User: The target is an mRNA interferase from Bacillota.

Target sequence: MLRNNWSYRRGDIYLADLGEHRGHIQGGIRPVINIQNNSGSFFGPTLIVVPLTTELKKLKQPTHYVLNKQHGLNEPSMSVAEQIVTINKGQIIKYLGRTSQKHMQRIDESIRASLHLDPEDPFPIPECVEFP

Starting minibinder: MSLKAVIQQAERMARAGRKDQAVDYLDMLLEMRKAEKDGDIRRSIKANIDGILLIVEEVEDELENQ

Structure prediction before any mutation:
């Protein structure tokens, strides 16, 4: 359990209850990584997080990143940047640790890919493709 | 390719620092595991995937420190 004056920081890993699974949207009790800036994390009632899963898939996808050797995680876990979500701080069950600087840099890259924050699209749609 | 051959290629690429090629073979292993019904074989495939992912990270760290 977090103490009353806990300082939420970007890069923290929490075990959180994401609620019911909804189709392809990740749910259940799982680790999440806080990606919100420190001011919002400190002052606000919510965090913006990326969920982790041990069900590895599509490792070439630039929105996926596998964290190895991360303190607080029992096995390799994949961050799923296409499933960025806002949670209430009350959904947090416990603190698991803090992402390493290397892992956080790679997660940042995956977030930029997911939200198209870089000039080039990592998943371009071919110019000649027509949708049915 | 056999399961053994895909594992060997994934490890070889990982140890050679060829991350993109190693990941190609790791994705093949994930699909082979998804299709595999034998629990012991599924567990073996996962153990190999986890081990090769560690190799990829270790080699990547070594190259960044040079």
């Amino acid at each position: 359990m977090l103490r009353n004056n806990w300082s939420y920081r970007r890069g923290d890993i929490y075990l959180a209850d994401l609620g019911e699974h909804r189709g392809h949207i990740q749910g259940g009790i799982r680790p999440v990584i806080n990606i919100q800036n420190n001011s919002g994390s400190f002052f606000g009632p919510t965090l913006i997080v990326v969920p982790l899963t041990t069900e590895l898939k599509k490792l070439k996808q630039p929105t996926h990143y596998v964290l190895n050797k991360q303190h607080g995680l029992n096995e390799p876990s994949m961050s799923v940047a296409e499933q960025i979500v806002t949670i209430n701080k009350g959904q947090i069950i416990k603190y698991l640790g803090r992402t390493s600087q290397k892992h956080m840099q790679r997660i940042d890259e995956s977030i930029r890919a997911s939200l198209h924050l870089d000039p080039e699209d990592p998943f371009p749609i071919p110019e000649c493709v027509e949708f049915p | 390719m056999s399961l053994k051959a895909v594992i060997q290629q994934a490890e070889r690429m990982a140890r050679a620092g060829r991350k993109d090629q190693a990941v190609d073979y790791l994705d093949m292993l994930l699909e082979m595991r998804k299709a595999e019904k034998d629990g012991d074989i599924r567990r073996s495939i996962k153990a190999n995937i986890d081990g090769i992912l560690l190799i990829v990270e270790e080699v990547e760290d070594e190259l960044e420190n040079q």

Every structure and binding verdict here comes from computation rather than experiment.

Does phenylalanine in place of the binder's Leu26 improve or worsen predicted binding?

Model: It worsens it greatly. Leu26, on the binder's second helix, rests against Leu59 in a target loop. The mutant has no reliable pose, perhaps because the ring is too bulky. The starting design remains the baseline, which candidates are built on and compared with.

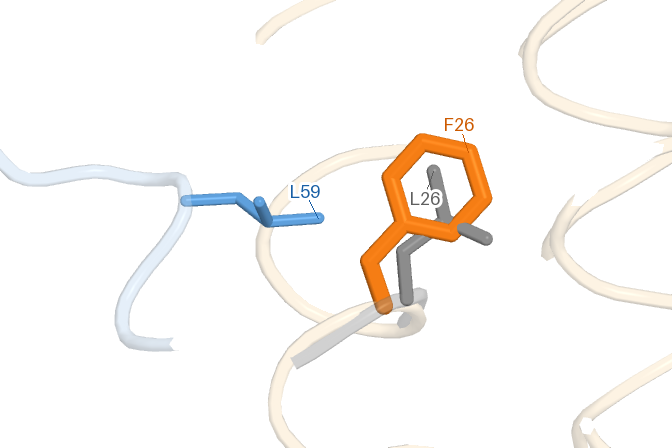
Phenylalanine in place of Leu26, overlaid on the baseline pose near target Leu59, with the old side chain gray, the new one orange and target residues blue. Here and below, any dashes link polar atoms that lie close in one sampled model; the description keeps to bonds found in a majority of the models.

User: Is predicted binding lower or higher with arginine in place of Glu60?

Model: Much lower. Glu60, on the binder's third helix, forms salt bridges with the target's Lys102 and Arg106. Arginine probably turns attraction into repulsion, and no dependable pose emerges.

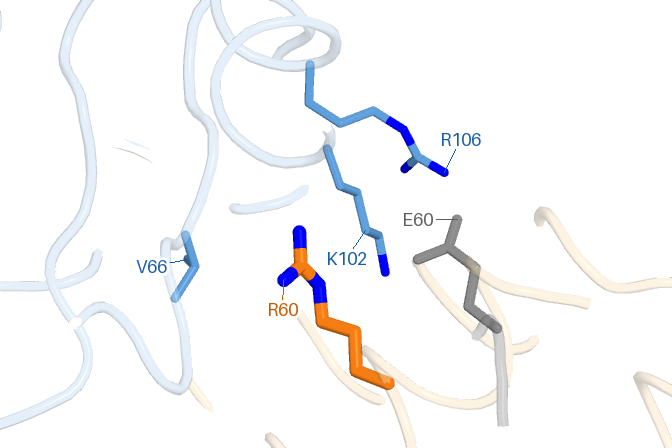
Arginine in place of Glu60, overlaid near target Val66, Lys102 and Arg106.

User: What is the verdict on glutamate in place of Leu53 plus isoleucine in place of Leu54?

Model: Strongly unfavourable in the predictions. On the third helix, Leu53's backbone hydrogen-bonds to target Asn68, while Leu54 lies against target Asn68 and Lys69. The candidate's placement is uncertain, and either mutation could be responsible.

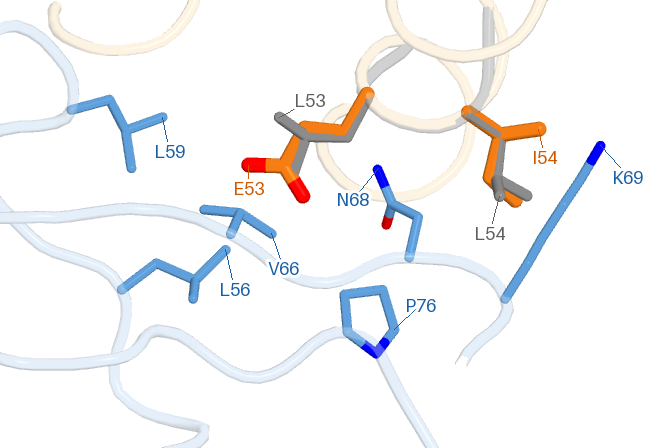
Glutamate at 53 and isoleucine at 54, overlaid near target Val66, Asn68, Lys69 and Pro76.

User: Does asparagine in place of both Leu26 and Glu57 help or hurt?

Model: It is predicted to hurt badly, leaving no trustworthy pose. Position 26 gives up the greasy side chain that meets target Leu59. Glu57 touches and hydrogen-bonds to target Asn68, which a shorter residue may not reach. These effects can't be separated.

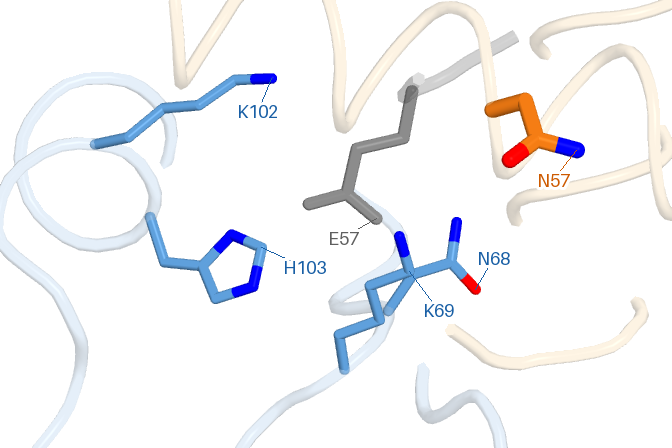
Asparagine in place of Glu57, overlaid near target Asn68, Lys69, Lys102 and His103.

User: Is binding lower or higher with arginine in place of Glu64?

Model: Far lower, as modelled. Glu64, near the third helix's end, pairs with target Arg106, and the mutant fails to dock convincingly. As at position 60, the target's basic helix seems to repel positive charge.

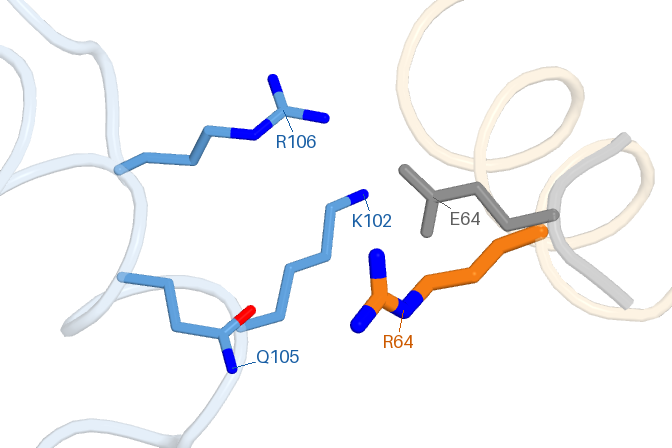
Arginine in place of Glu64, overlaid near target Lys102, Gln105 and Arg106.

User: How would you judge isoleucine in place of both Lys19 and Leu54?

Model: Neutral; predicted binding is about flat, so the baseline stays. Lys19 sits near the like-charged target Arg106, whereas Ile19 makes no lasting contact. Ile54 still meets target Asn68 and Lys69. Elsewhere, binder Glu57 gains contact with Lys102, while binder Asp27 and Leu30 lose some hold on the target's Lys57 to Lys60 stretch. Since Ile54 is tolerated here, Glu53 looks the likelier cause of the earlier drop.

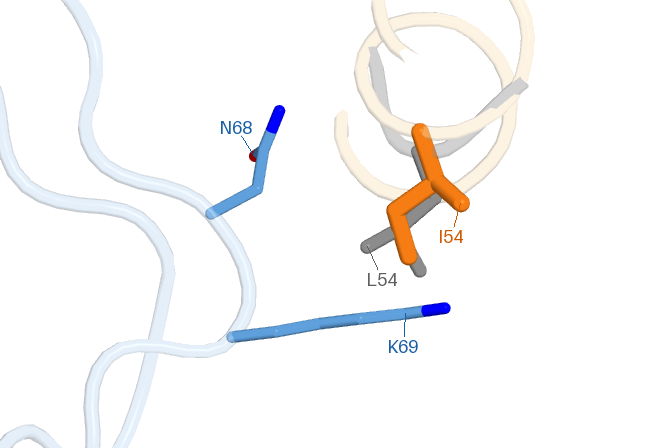
Isoleucine in place of Leu54, with target Asn68 and Lys69.

User: Does phenylalanine in place of both Val23 and Asp24 improve or worsen binding?

Model: It improves predicted binding, and this candidate becomes the baseline. On the second helix, Val23 touches target Leu59 and Lys60, while Phe23 rests on Leu59 alone. Phe24 only grazes Lys60, giving up Asp24's salt bridge. A broader nonpolar surface against Leu59 could explain the gain, but neither mutation is isolated.

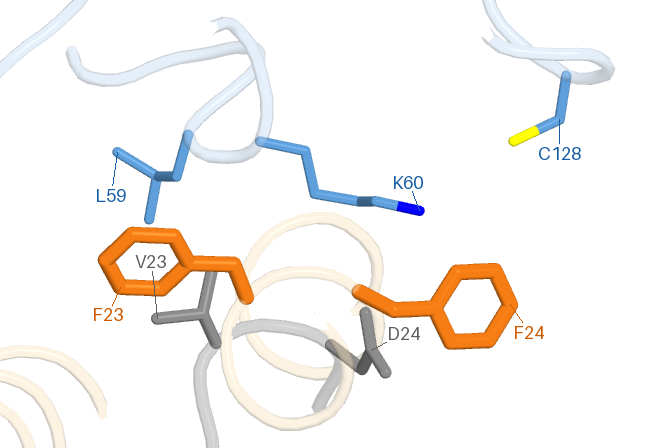
Phenylalanines at 23 and 24, with target Leu59, Lys60 and Cys128.

User: Is binding lower or higher with alanine in place of Leu54?

Model: Lower, by prediction. Alanine hardly reaches target Asn68 and Lys69, which leucine and isoleucine both lie against. The position appears to need that bulk.

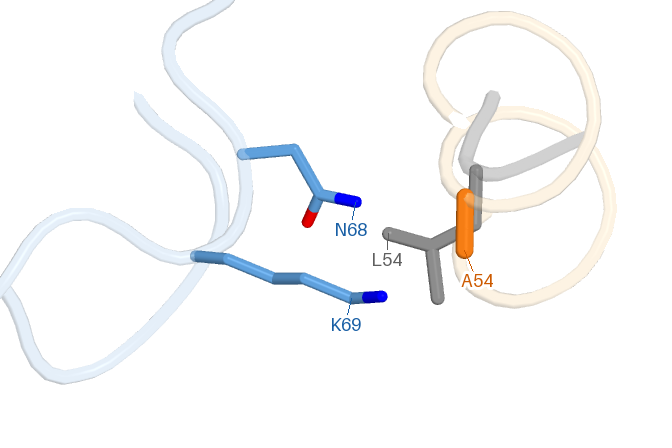
Alanine in place of Leu54, with target Asn68 and Lys69.

User: What is the verdict on serine in place of Asp27?

Model: Unfavourable; computed binding goes down and the pose is doubtful. Asp27 nestles against target Lys58 and Leu59 and hydrogen-bonds to the backbone of Leu59 and Lys60. A carboxylate suits backbone NH groups, and serine, shorter and uncharged, is probably a poor substitute.

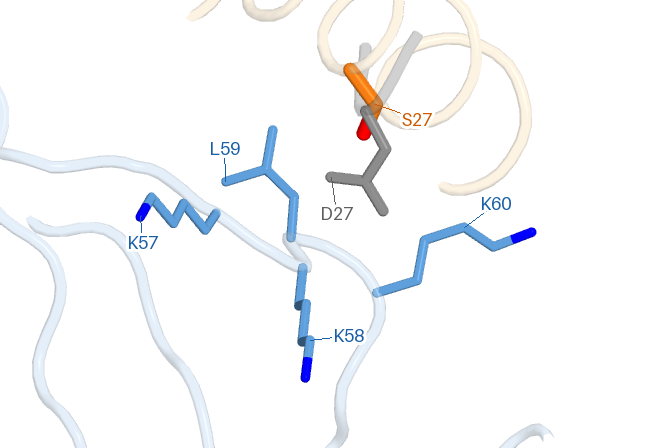
Serine in place of Asp27, with target Lys57, Lys58, Leu59 and Lys60.

User: Does isoleucine in place of Leu53 help or hurt?

Model: It hurts predicted binding severely, with no credible pose. In this baseline, Leu53 only brushes target Leu56, Leu59, Val66 and Asn68, so its contacts don't explain the drop. Isoleucine's branch near the backbone may fit the helix poorly here.

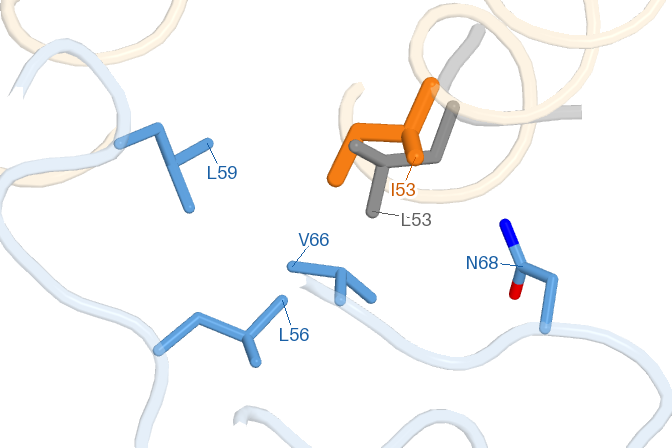
Isoleucine in place of Leu53, with target Leu56, Leu59, Val66 and Asn68.

User: Is binding lower or higher with asparagine in place of Asp61?

Model: Higher in the predictions, so Asn61 joins Phe23 and Phe24 in the baseline. This third-helix position trades a salt bridge with target Lys102 for a hydrogen bond, and binder Leu54 loses touch with target Lys69. Those changes don't account for the gain, though a neutral amide might ease charge crowding among the binder's Glu57, Glu60 and Glu64.

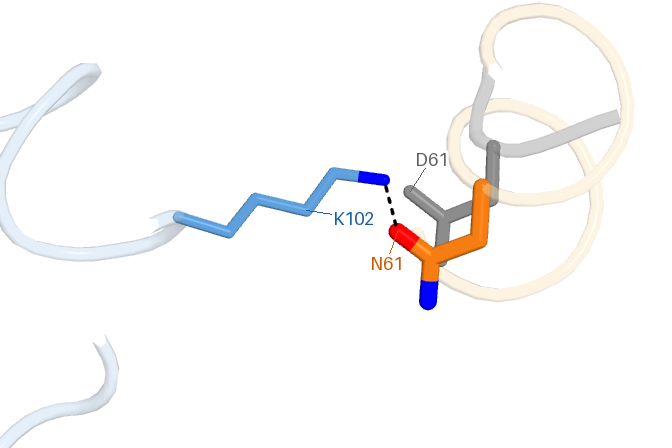
Asparagine in place of Asp61, with target Lys102.

User: How would you judge glutamate in place of Phe23?

Model: Very unfavourable; expected binding falls sharply and the placement becomes unreliable. Phe23 covers target Leu59, and a charged carboxylate is likely a poor partner for that hydrocarbon side chain.

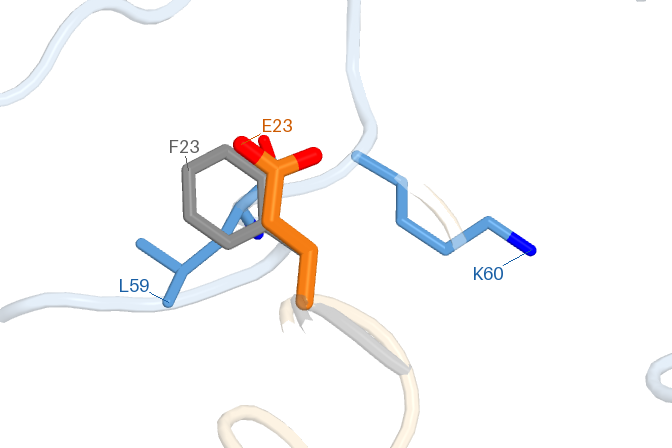
Glutamate in place of Phe23, overlaid near target Leu59 and Lys60.

User: Does tryptophan in place of Leu30 improve or worsen binding?

Model: It worsens modelled binding. Leu30, on the second helix, touches target Leu56 and Leu59. Tryptophan keeps Leu56 and reaches Thr54 and Glu55, but leaves Leu59. The new contacts apparently don't make up for that loss.

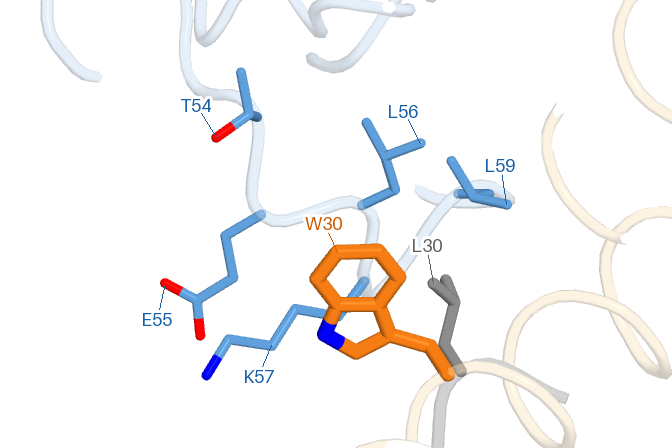
Tryptophan in place of Leu30, with target Thr54, Glu55, Leu56 and Leu59.

User: Is binding lower or higher with alanine in place of Asp27 and leucine in place of Asn61?

Model: Predicted binding is much lower, and no pose is convincing. Neither new side chain can hydrogen-bond, as Asp27 does to target Leu59's backbone and Asn61 does to target Lys102. The serine result makes position 27 a suspect, but Leu61 may contribute.

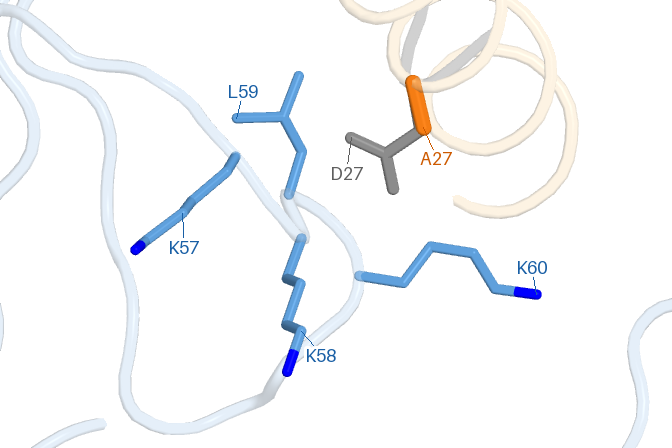
Alanine in place of Asp27, overlaid near target Lys57, Lys58, Leu59 and Lys60.

User: What is the verdict on isoleucine in place of Phe23 with tyrosine in place of Leu53?

Model: Highly unfavourable, as computed, with the pose in doubt. Phe23 rests on target Leu59, and Leu53 now sits against target Val66 and Pro76, its backbone bonded to Asn68. Isoleucine may cover less and tyrosine may crowd its site, but neither can be blamed alone.

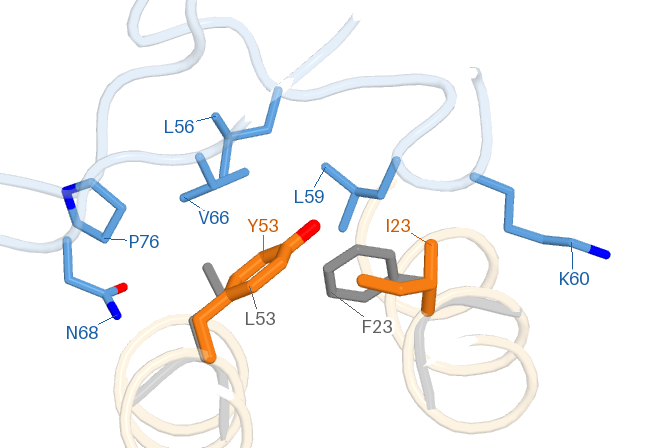
Isoleucine at 23 and tyrosine at 53, overlaid near target Leu59, Lys60, Val66, Asn68 and Pro76.

User: Does glutamate in place of Lys46 help or hurt?

Model: It hurts considerably in the predictions. Lys46, early in the third helix, forms a salt bridge with target Glu75. Glu46 holds no stable contact, probably because the acids repel. Binder Glu57 also loses its hydrogen bond to target His103, while settling against Asn68.

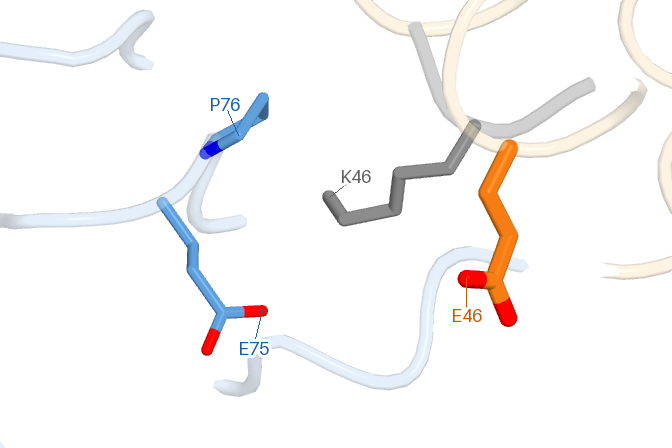
Glutamate in place of Lys46, with target Glu75 and Pro76.

User: Is binding lower or higher with aspartate in place of Phe24?

Model: Much higher, by prediction, making this the baseline. Phe24 scarcely meets target Lys60, whereas the restored aspartate lies against it and recovers the salt bridge. This suggests that the earlier double mutation gained through Phe23, in spite of Phe24.

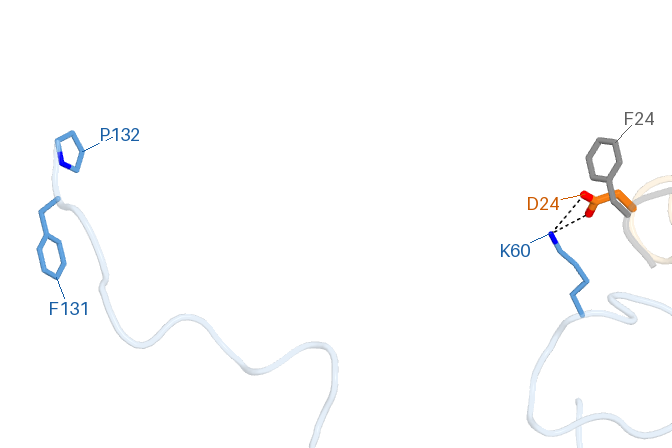
Aspartate in place of Phe24, with target Lys60, Phe131 and Pro132.

User: How would you judge histidine in place of both Leu53 and Leu54?

Model: Strongly unfavourable; modelled binding drops and no reliable pose remains. Polar rings probably fit poorly where Leu53 meets target Val66 and Pro76 and Leu54 meets target Asn68, though their separate effects are unknown.

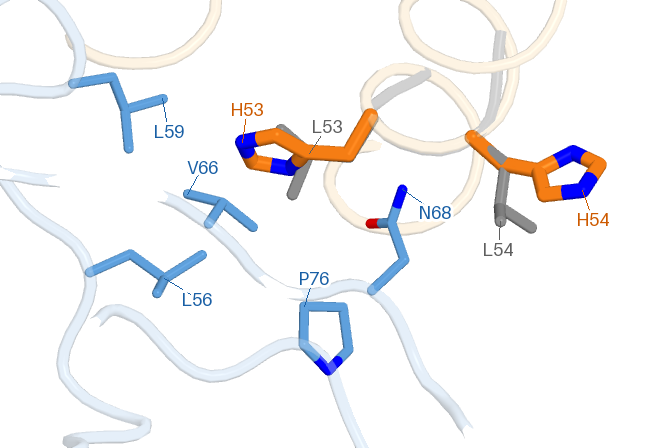
Histidines at 53 and 54, overlaid near target Val66, Asn68 and Pro76.

User: Which design is best overall?

Model: The one with phenylalanine in place of Val23 and asparagine in place of Asp61, with Asp24 as it began. It is predicted to bind far better than the start, in a confidently modelled pose.

Final sequence: MSLKAVIQQAERMARAGRKDQAFDYLDMLLEMRKAEKDGDIRRSIKANIDGILLIVEEVENELENQ

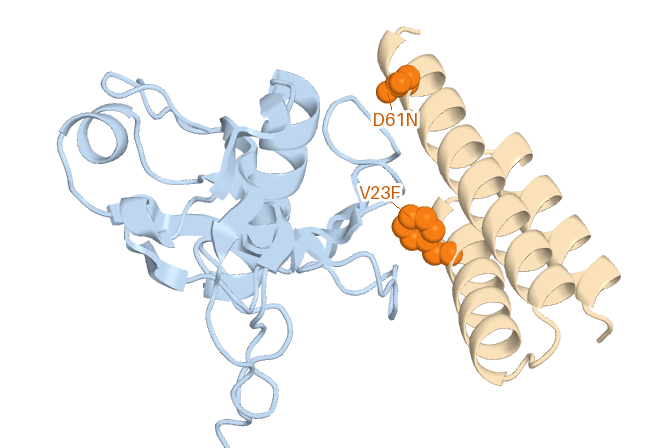
The final complex, target pale blue and binder pale orange, with the side chains at 23 and 61 as orange spheres.

User: What does this target want from a binder?

Model: On the binder's second helix, the predictions favour nonpolar side chains around target Leu59: phenylalanine at 23 and leucines at 26 and 30. Beside them, they favour aspartate at 24 to pair with target Lys60, and at 27 to hydrogen-bond to that loop's backbone.

On the third helix, they favour leucine at 53 against target Val66 and Pro76, and leucine or perhaps isoleucine at 54 against Asn68. Lys46 complements target Glu75, while Glu60 and Glu64 complement the basic patch of Lys102 and Arg106, with neutral asparagine preferred to aspartate at 61. Glu57 hydrogen-bonds to target Asn68 and His103, though it is never changed alone.

The predictions argue against reversing the charge at 46, 60 or 64, putting an acid at 23, placing aromatic rings at 24, 26 or 30, and shrinking 27 or 54. Every candidate that replaces Leu53, even with isoleucine alone, is predicted to bind far worse.